# Interface mutations in a nanobody designed against a DUF3168 protein

The target was a DUF3168 domain-containing protein from Actinomycetes.

Target sequence: MTALTPAVATAVDALREHFAGKPVEVTPDGAGGAFVIVNDIEVGPSYTPSTTWLGFQVSAAYPSADVYPHYTGKLTRTDGQPHGPAIQQVDWQNRPAMQLSRRSNGWRAGIDNAALKAEKVITWLVTQ

Starting nanobody, numbered sequentially along the chain: QVQLVESGGGLVQTGDSLRLSCAASGRTSNLNTMGWFRQAPGKERELVAAIVWKLQVKYYADFAKGRFTISRDNAKNMLYLRMSSLKPEDTAVYYCAASDLVLIPPTAEGFDYWGQGTQVTVSS

Folding the sequences together gives this model.
């Protein structure tokens, strides 16, 4: 069993603070990083269901490494359109999921962080 | 430095199940992506399913969803494909493939190591 690196542990604490009031599940990845699932994420009326979970991995190379990709439960657009090319249907951690492929454009260690990235991905998803 | 050997192919009937196995040997500790591809005569090689181990994510082609299950046994260095509800259109040579890289998404171009293939023939 490999403990979380100090940076990953700090990121997990920041994620719990940012998403205060939402259940946050954290599982060590065995290599110093963590798998994180934030429950009760509102994605709004553009999707059915309008609430989902958001999952991602904070790798041991964080904060130098981007947090990428992200995952949600399966969602259907209420406008009847298919999802765009950045969204793939996958099985993640034995869960039916959508993969949200939103790589950062110029990830900056010490400025960008896991909580801010999660919020950017949610905002992107809601405005599709 | 990695060798992949498929087994478990054969002739089966429509509706049957079959499990393909892939034994990996050599320097297998760095394999991050493994998968199954298939190629029917006159067609391009196409992804069936893949596992990206570090991300704990599995990818399935549309034709495989609900019918095929990919799995990996790290202790034995084995990759499996359980195929159920087989149809004549599943007839193909099935290839095991592996990459040192975390592939997002796992396309054929990203795989470094390939097996020799095992024939699966599904009769009506």

Nothing was measured in a laboratory; every structure and every effect described here is a computed prediction.

## CDR2 and the neighbouring loops

Design 1 introduced S29F in CDR1 and V57A in CDR2. Binder S29 had no consistent contact with the target, while V57 rested against target V90. The design ranked far worse than the starting nanobody, which remained the running best. No reliable binding mode was predicted, so the loss could not be traced to a contact or to either mutation.

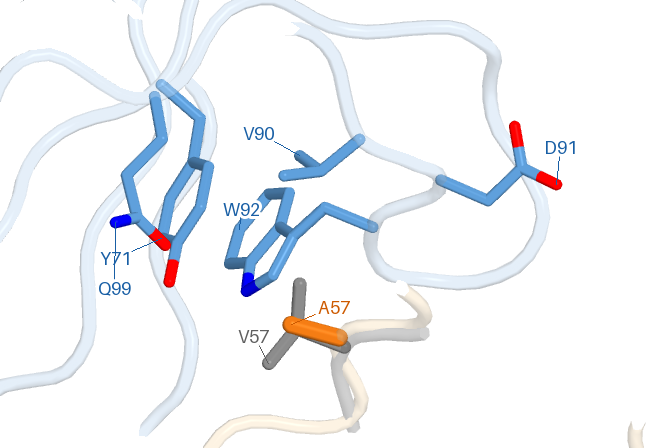
V57A near target Y71, V90, D91 and W92, with the old side chain gray, the new one orange and target residues blue. The close-ups each come from a single predicted structure, whose polar contacts are dashed; the description keeps to bonds found in a majority of the models.

Design 2 made two CDR2 mutations, K54S and K58T. Binder K54 grazed target F35 and Q57, and K58 shared a backbone-to-backbone hydrogen bond with target D91. Predicted binding was improved, and both mutations were carried forward. S54 formed a backbone hydrogen bond with target Q57, and T58 kept the bond to D91. Binder V57 and Y59 also gained contact with target Y71 and Q88, respectively. Shorter, uncharged side chains may have let CDR2 settle closer, although neither mutation was tested alone.

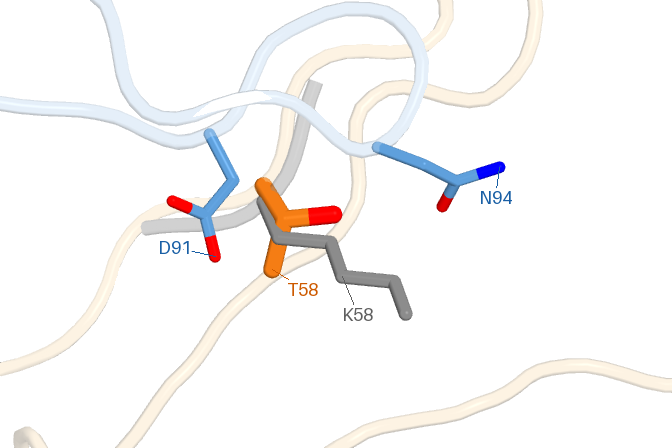
K58T beside target D91 and N94.

Design 3 combined L103A and P105L in CDR3, where L103 had no regular target partner and P105 lightly brushed target Q88. It scored far below the running best. The nanobody could not be placed on the target with confidence, leaving no contacts to explain the drop.

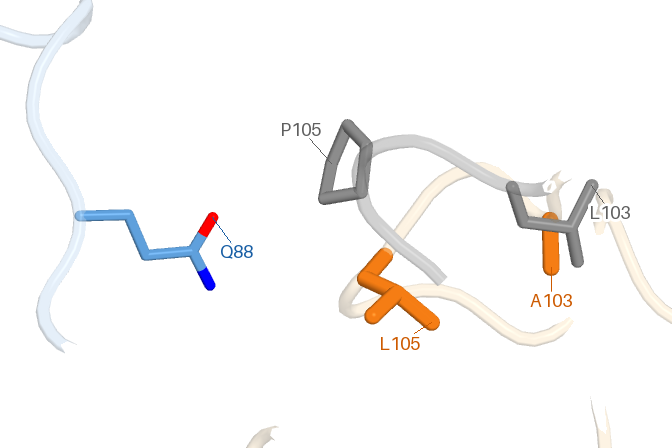
P105L and L103A with target Q88, the variant overlaid on the earlier design's pose.

Design 4 carried S54T and T58Q in CDR2. Binder S54 and T58 made backbone hydrogen bonds with target Q57 and D91, respectively. Predicted affinity was lower, and the pair was dropped. Both bonds survived, and Q58 added packing against D91, so the contacts did not account for the decline.

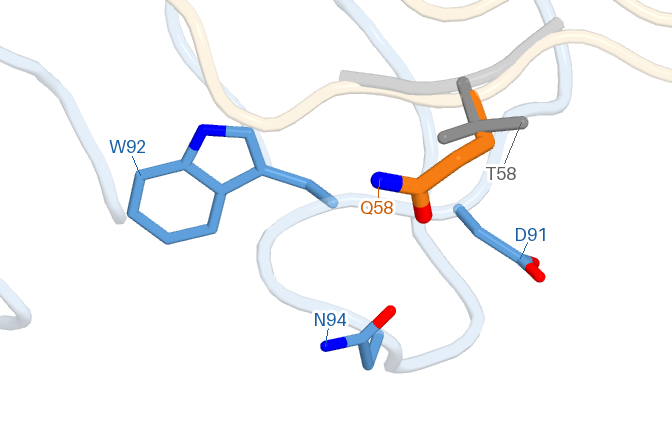
T58Q with target D91, W92 and N94.

## The CDR3 side of the interface

Design 5 paired L103A with F111Y. Neither of the original CDR3 residues touched the target consistently. This design ranked better and became the running best. A103 nestled against target Y68, P69 and Q99, whereas Y111 still had no lasting contact. Binder V102 reached target Y68 and binder L55 reached target Q57, while framework K65 came near the like charge of target K74. Binder S54 lost its bond to target Q57, and binder Q56 and Y59 lost their packing with target F35 and V90. Alanine plausibly fitted where leucine could not, drawing CDR3 in, but a contribution from F111Y could not be excluded.

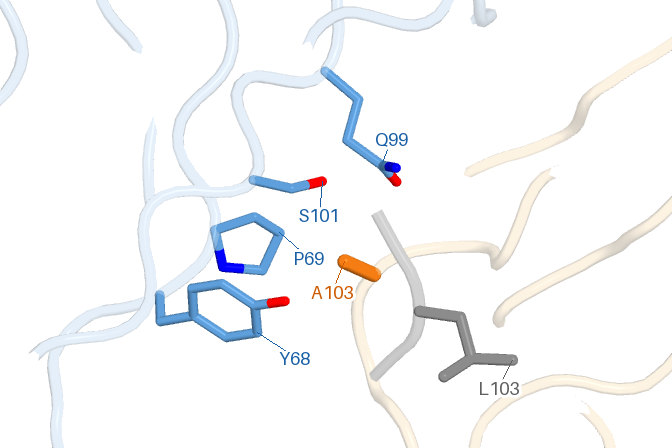
L103A among target Y68, P69, Q99 and S101, the old binder overlaid on the new pose.

Design 6 introduced P105L and G110E in CDR3. Binder P105 made only glancing contact with target Q88, and G110 had no stable partner. Predicted binding was greatly reduced, and neither mutation was kept. No dependable complex emerged, so the effects of replacing proline and of replacing glycine with a charged residue could not be separated.

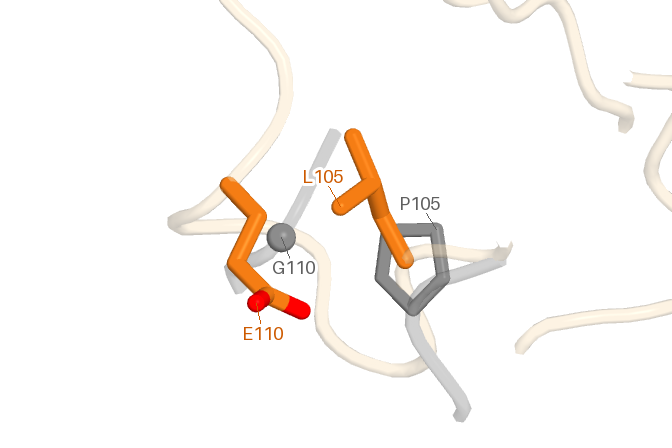
P105L and G110E, with no target residue near enough to be drawn.

Design 7 combined L101E with P105L, at CDR3 positions that skimmed target R103 and Q88, respectively. Predicted binding was essentially unchanged, and the running best stood. E101 formed a salt bridge with target R103, while L105 made no lasting contact. Binder I104 and P106 gained packing against target V90 and Q88, and binder K65 moved away from target K74. However, binder Y59 and V102 lost their packing with target Q88 and Y68. The gains and losses may have cancelled. Leucine at binder position 105 was evidently tolerable in at least this setting.

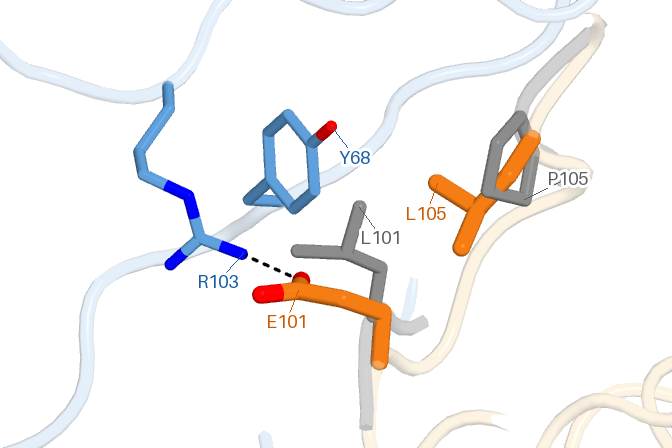
L101E and P105L with target Y68 and R103.

Design 8 carried V57I in CDR2 and V102W in CDR3. Binder V57 lay against target Y71, V90 and W92, and V102 against target Y68. The design ranked far worse than the running best and had no credible bound arrangement. Both mutations enlarged side chains already touching the target, so crowding at either site was a possible cause.

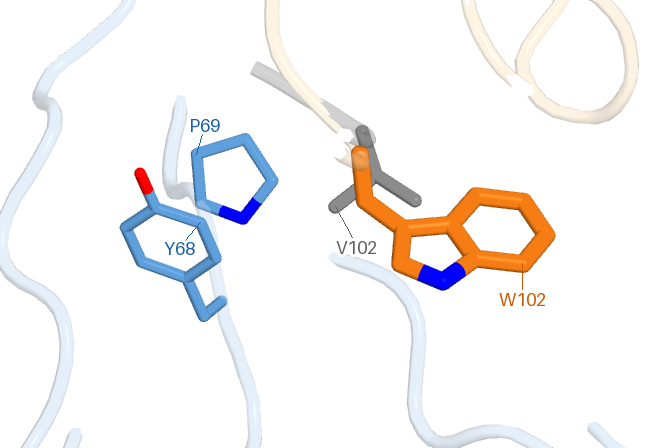
V102W beside target Y68 and P69, the variant overlaid on the earlier design's pose.

Design 9 changed adjacent CDR3 residues with A103S and I104E. Binder A103 sat against target Y68, P69 and Q99, and I104 made a backbone hydrogen bond with Q99. Predicted affinity was much lower, and the pair was discarded. The binding geometry was uncertain, but burying a hydroxyl or a charge near this partly nonpolar surface may have been costly, since both give up favourable contacts with water.

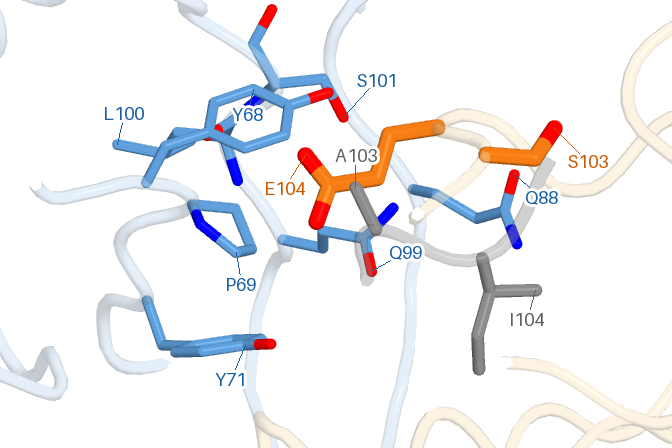
A103S and I104E near target Y68, P69, Q88 and Q99, the variant overlaid on the earlier design's pose.

## The target surface from F35 to R103

Design 10 made S54N in CDR2 and I104T in CDR3. Binder S54 now only grazed target F35, while I104 held its backbone bond with target Q99. The result scored far below the running best, with no trustworthy placement of the nanobody. Either a larger residue at binder position 54 or a more polar one at 104 could have been responsible.

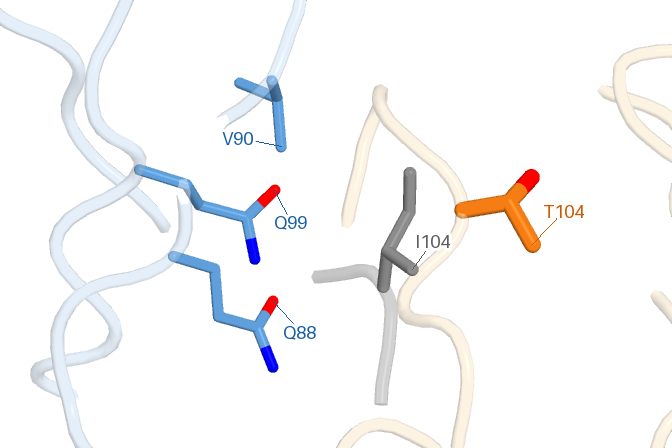
I104T with target Q88, V90 and Q99.

Design 11 combined S54I with T58K, which restored the starting lysine in CDR2. Binder S54 brushed target F35, and T58 paired its backbone with that of target D91. Predicted binding was sharply reduced, and both mutations were set aside. No convincing complex was modelled. Together with designs 2, 4 and 10, this suggested a preference for compact residues here, without isolating either position.

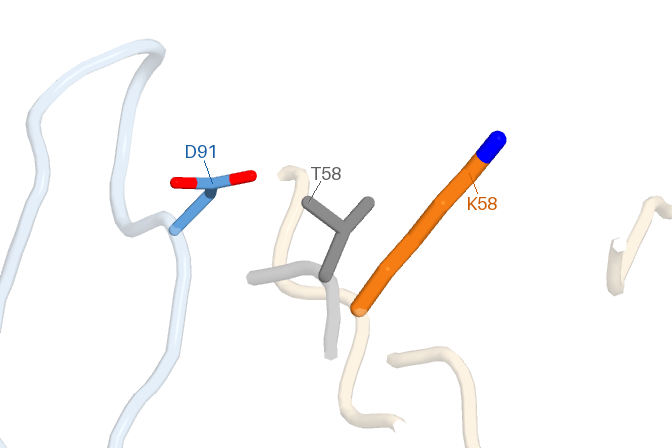
T58K beside target D91.

Design 12 carried the single CDR3 mutation L101N, replacing a leucine in marginal contact with target R103. Predicted affinity was higher, making this the running best. N101 formed hydrogen bonds with target Y68 and R103. The gain belonged to this mutation alone, probably because an amide can engage the polar groups of tyrosine and arginine as leucine cannot.

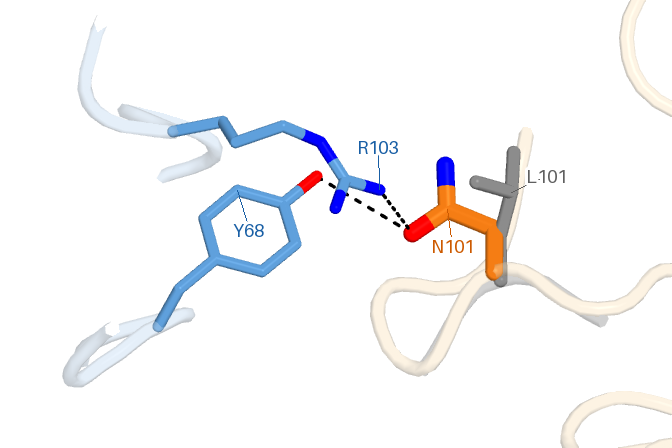
L101N with target Y68 and R103.

Design 13 paired N32K in CDR1 with V57A in CDR2. Binder N32 had no persistent target contact, whereas V57 leaned on target Y71, V90 and W92. It scored above the running best, and both mutations were retained. K32 found no regular partner, and A57 only skimmed target Y71, D91 and W92. Binder L55 gained packing against target Y71 and a backbone hydrogen bond with target Q93, while binder A103 lost its packing with target Q99.

The smaller residue at binder position 57 may have allowed L55 to seat more closely. However, V57A had also been part of design 1, which ranked far worse, so the accompanying mutation or the surrounding sequence apparently mattered.

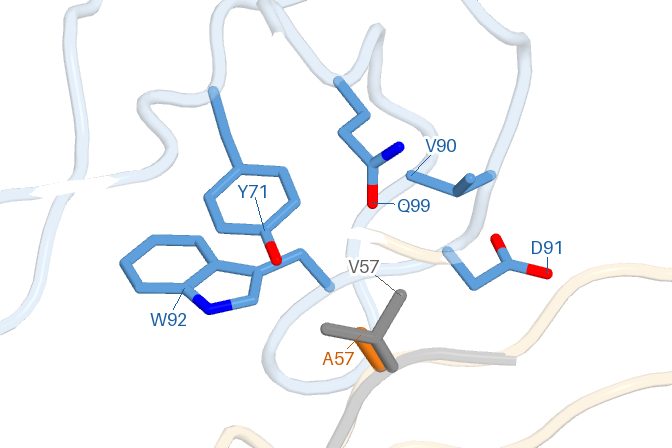
V57A among target Y71, V90, D91, W92 and Q99.

## The patch around target Y68, P69 and Y71

Design 14 introduced V102Q and A103T in CDR3. Binder V102 touched target Y68, and A103 touched target Y68 and P69. The design ranked far worse and was not kept. Q102 stayed against Y68 and hydrogen-bonded to its backbone, while T103 contacted target Y68, P69, Q99 and S101. Meanwhile, binder L55 lost its packing with target Y71, and binder N101 lost its bond to target R103. The larger, more polar pair may have made its local contacts at the cost of shifting both loops.

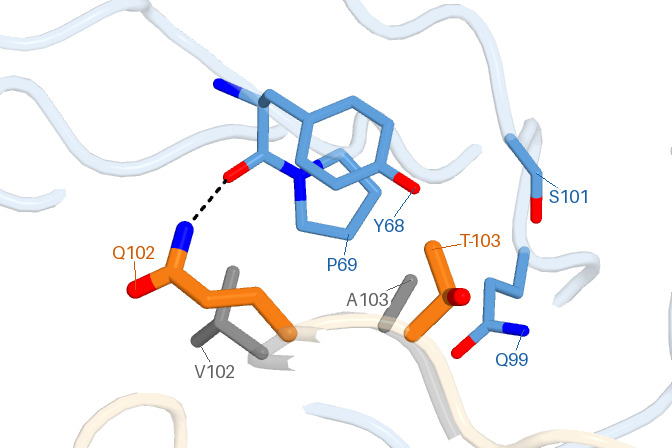
A103T and V102Q with target Y68, P69, Q99 and S101.

Design 15 made L55Y alone. This CDR2 leucine lay against target Q57, P69 and Y71 and made backbone hydrogen bonds with target W92 and Q93. Predicted binding was reduced, so leucine stayed. Y55 kept only the Q57 contact and the W92 bond, and binder Q56 lost its packing with target Q93. New contacts from binder A57 to target Y71 and from binder V102 to target P69 did not compensate. The broad, rigid ring probably fitted this site less well than leucine.

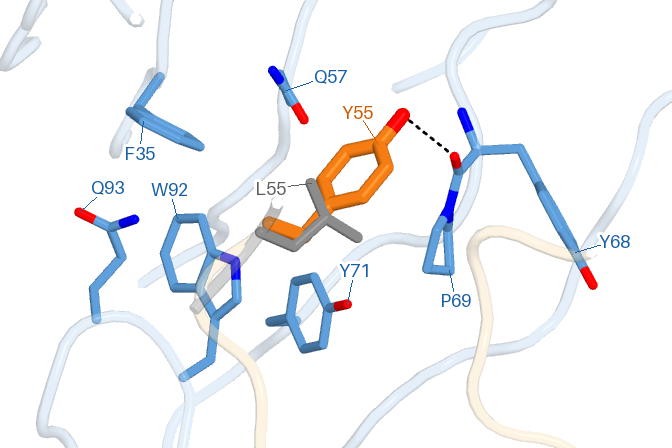
L55Y among target Q57, P69, Y71, W92 and Q93.

Design 16 combined A57G in CDR2 with A103V in CDR3. Binder A57 lightly touched target Y71, D91 and W92, and A103 rested on target Y68 and P69. Predicted affinity was far lower than for the running best, and no binding mode was well defined. Glycine may have loosened CDR2, or branched valine may have crowded the space that alanine occupied.

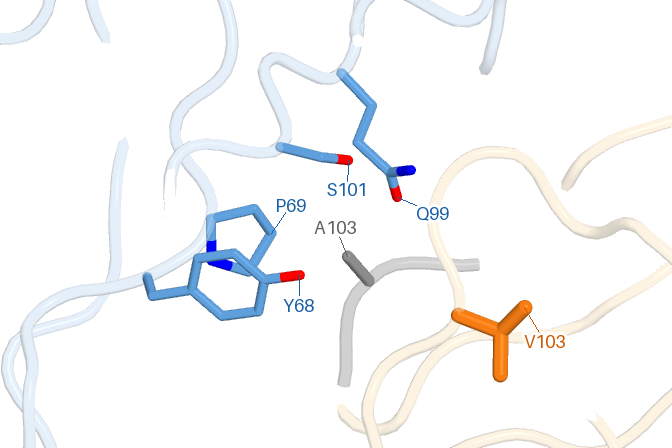
A103V near target Y68, P69, Q99 and S101, the variant overlaid on the earlier design's pose.

Design 17 carried L55K and Y59P in CDR2. Binder L55 contacted target Q57, P69 and Y71 and bonded with target W92 and Q93, while Y59 lay against target Q88. It scored far below the running best and yielded no reliable complex. Lysine would put a charge against nonpolar rings, and proline could distort the backbone next to the bond with target D91; either might explain the loss.

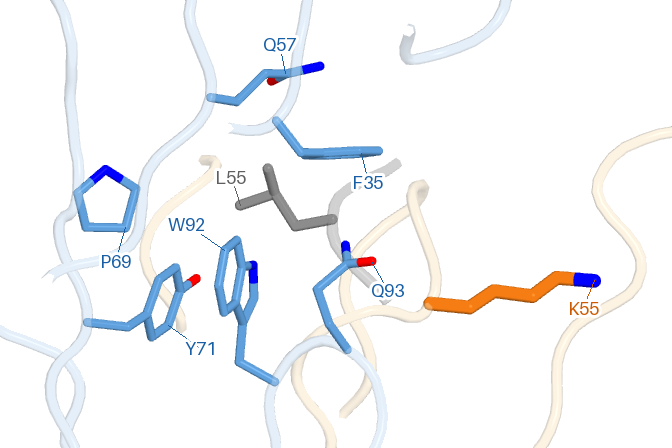
L55K near target Q57, P69, Y71, W92 and Q93, the variant overlaid on the earlier design's pose.

Design 18 paired S54G in CDR2 with N101E in CDR3. Binder S54 grazed target F35 and Q57, and N101 hydrogen-bonded to target Y68 and R103. The design ranked worse than the running best. G54 kept the same light contacts, and E101 formed a salt bridge with R103 but lacked the bond to Y68. Binder L55 also lost its packing with target Y71. As design 7 had hinted, the salt bridge may have offered little net benefit, although glycine could have contributed to the decline.

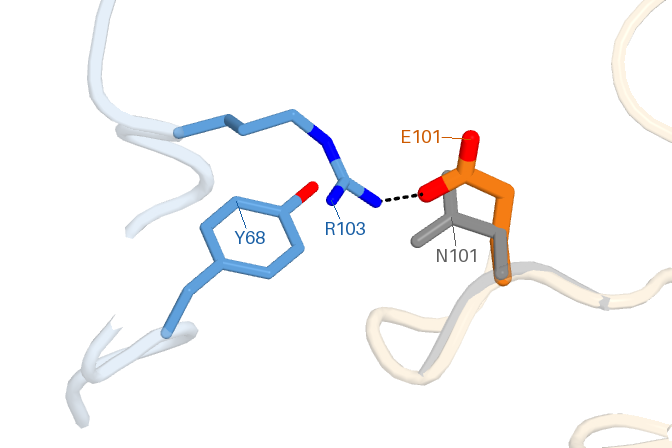
N101E beside target Y68 and R103.

## The whole interface

The overall best was design 13, which carried N32K, K54S, V57A, K58T, L101N, L103A and F111Y. It ranked far better than the starting nanobody, and its interface was predicted with confidence.

Final sequence: QVQLVESGGGLVQTGDSLRLSCAASGRTSNLKTMGWFRQAPGKERELVAAIVWSLQATYYADFAKGRFTISRDNAKNMLYLRMSSLKPEDTAVYYCAASDNVAIPPTAEGYDYWGQGTQVTVSS

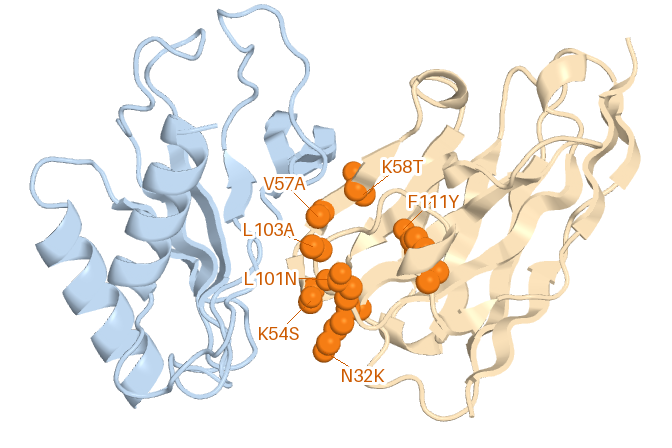
The final complex, with the target pale blue, the binder pale orange and side chains that differ from the start as orange spheres.

The predictions favoured a binder whose CDR2 ran along target D91, W92 and Q93, held by backbone hydrogen bonds involving binder L55, Q56 and T58. At binder position 55, leucine suited target Q57, P69 and Y71 better than tyrosine did, and binder Y59 supplied an aromatic contact with target Q88. The best-ranked combination had compact residues nearby: serine at 54, alanine at 57 and threonine at 58, none of them tested in isolation.

In CDR3, the predictions favoured a neutral amide at position 101 that could hydrogen-bond to both target Y68 and R103. Next came small nonpolar residues, V102 against target Y68 and A103 against target Y68 and P69, followed by hydrophobic I104 with its backbone bond to target Q99. Binder K32 and Y111 were retained without evidence of a direct role, and the like-charge approach of binder K65 to target K74 remained.

The changes to avoid, inferred mostly from paired mutations, were extra bulk at binder positions 54, 57, 102 and 103, long side chains at 58, polar or charged residues at 55 and 102–104, and proline at 59. Added local contacts were not enough to raise predicted affinity in designs that disturbed those of binder L55 or N101.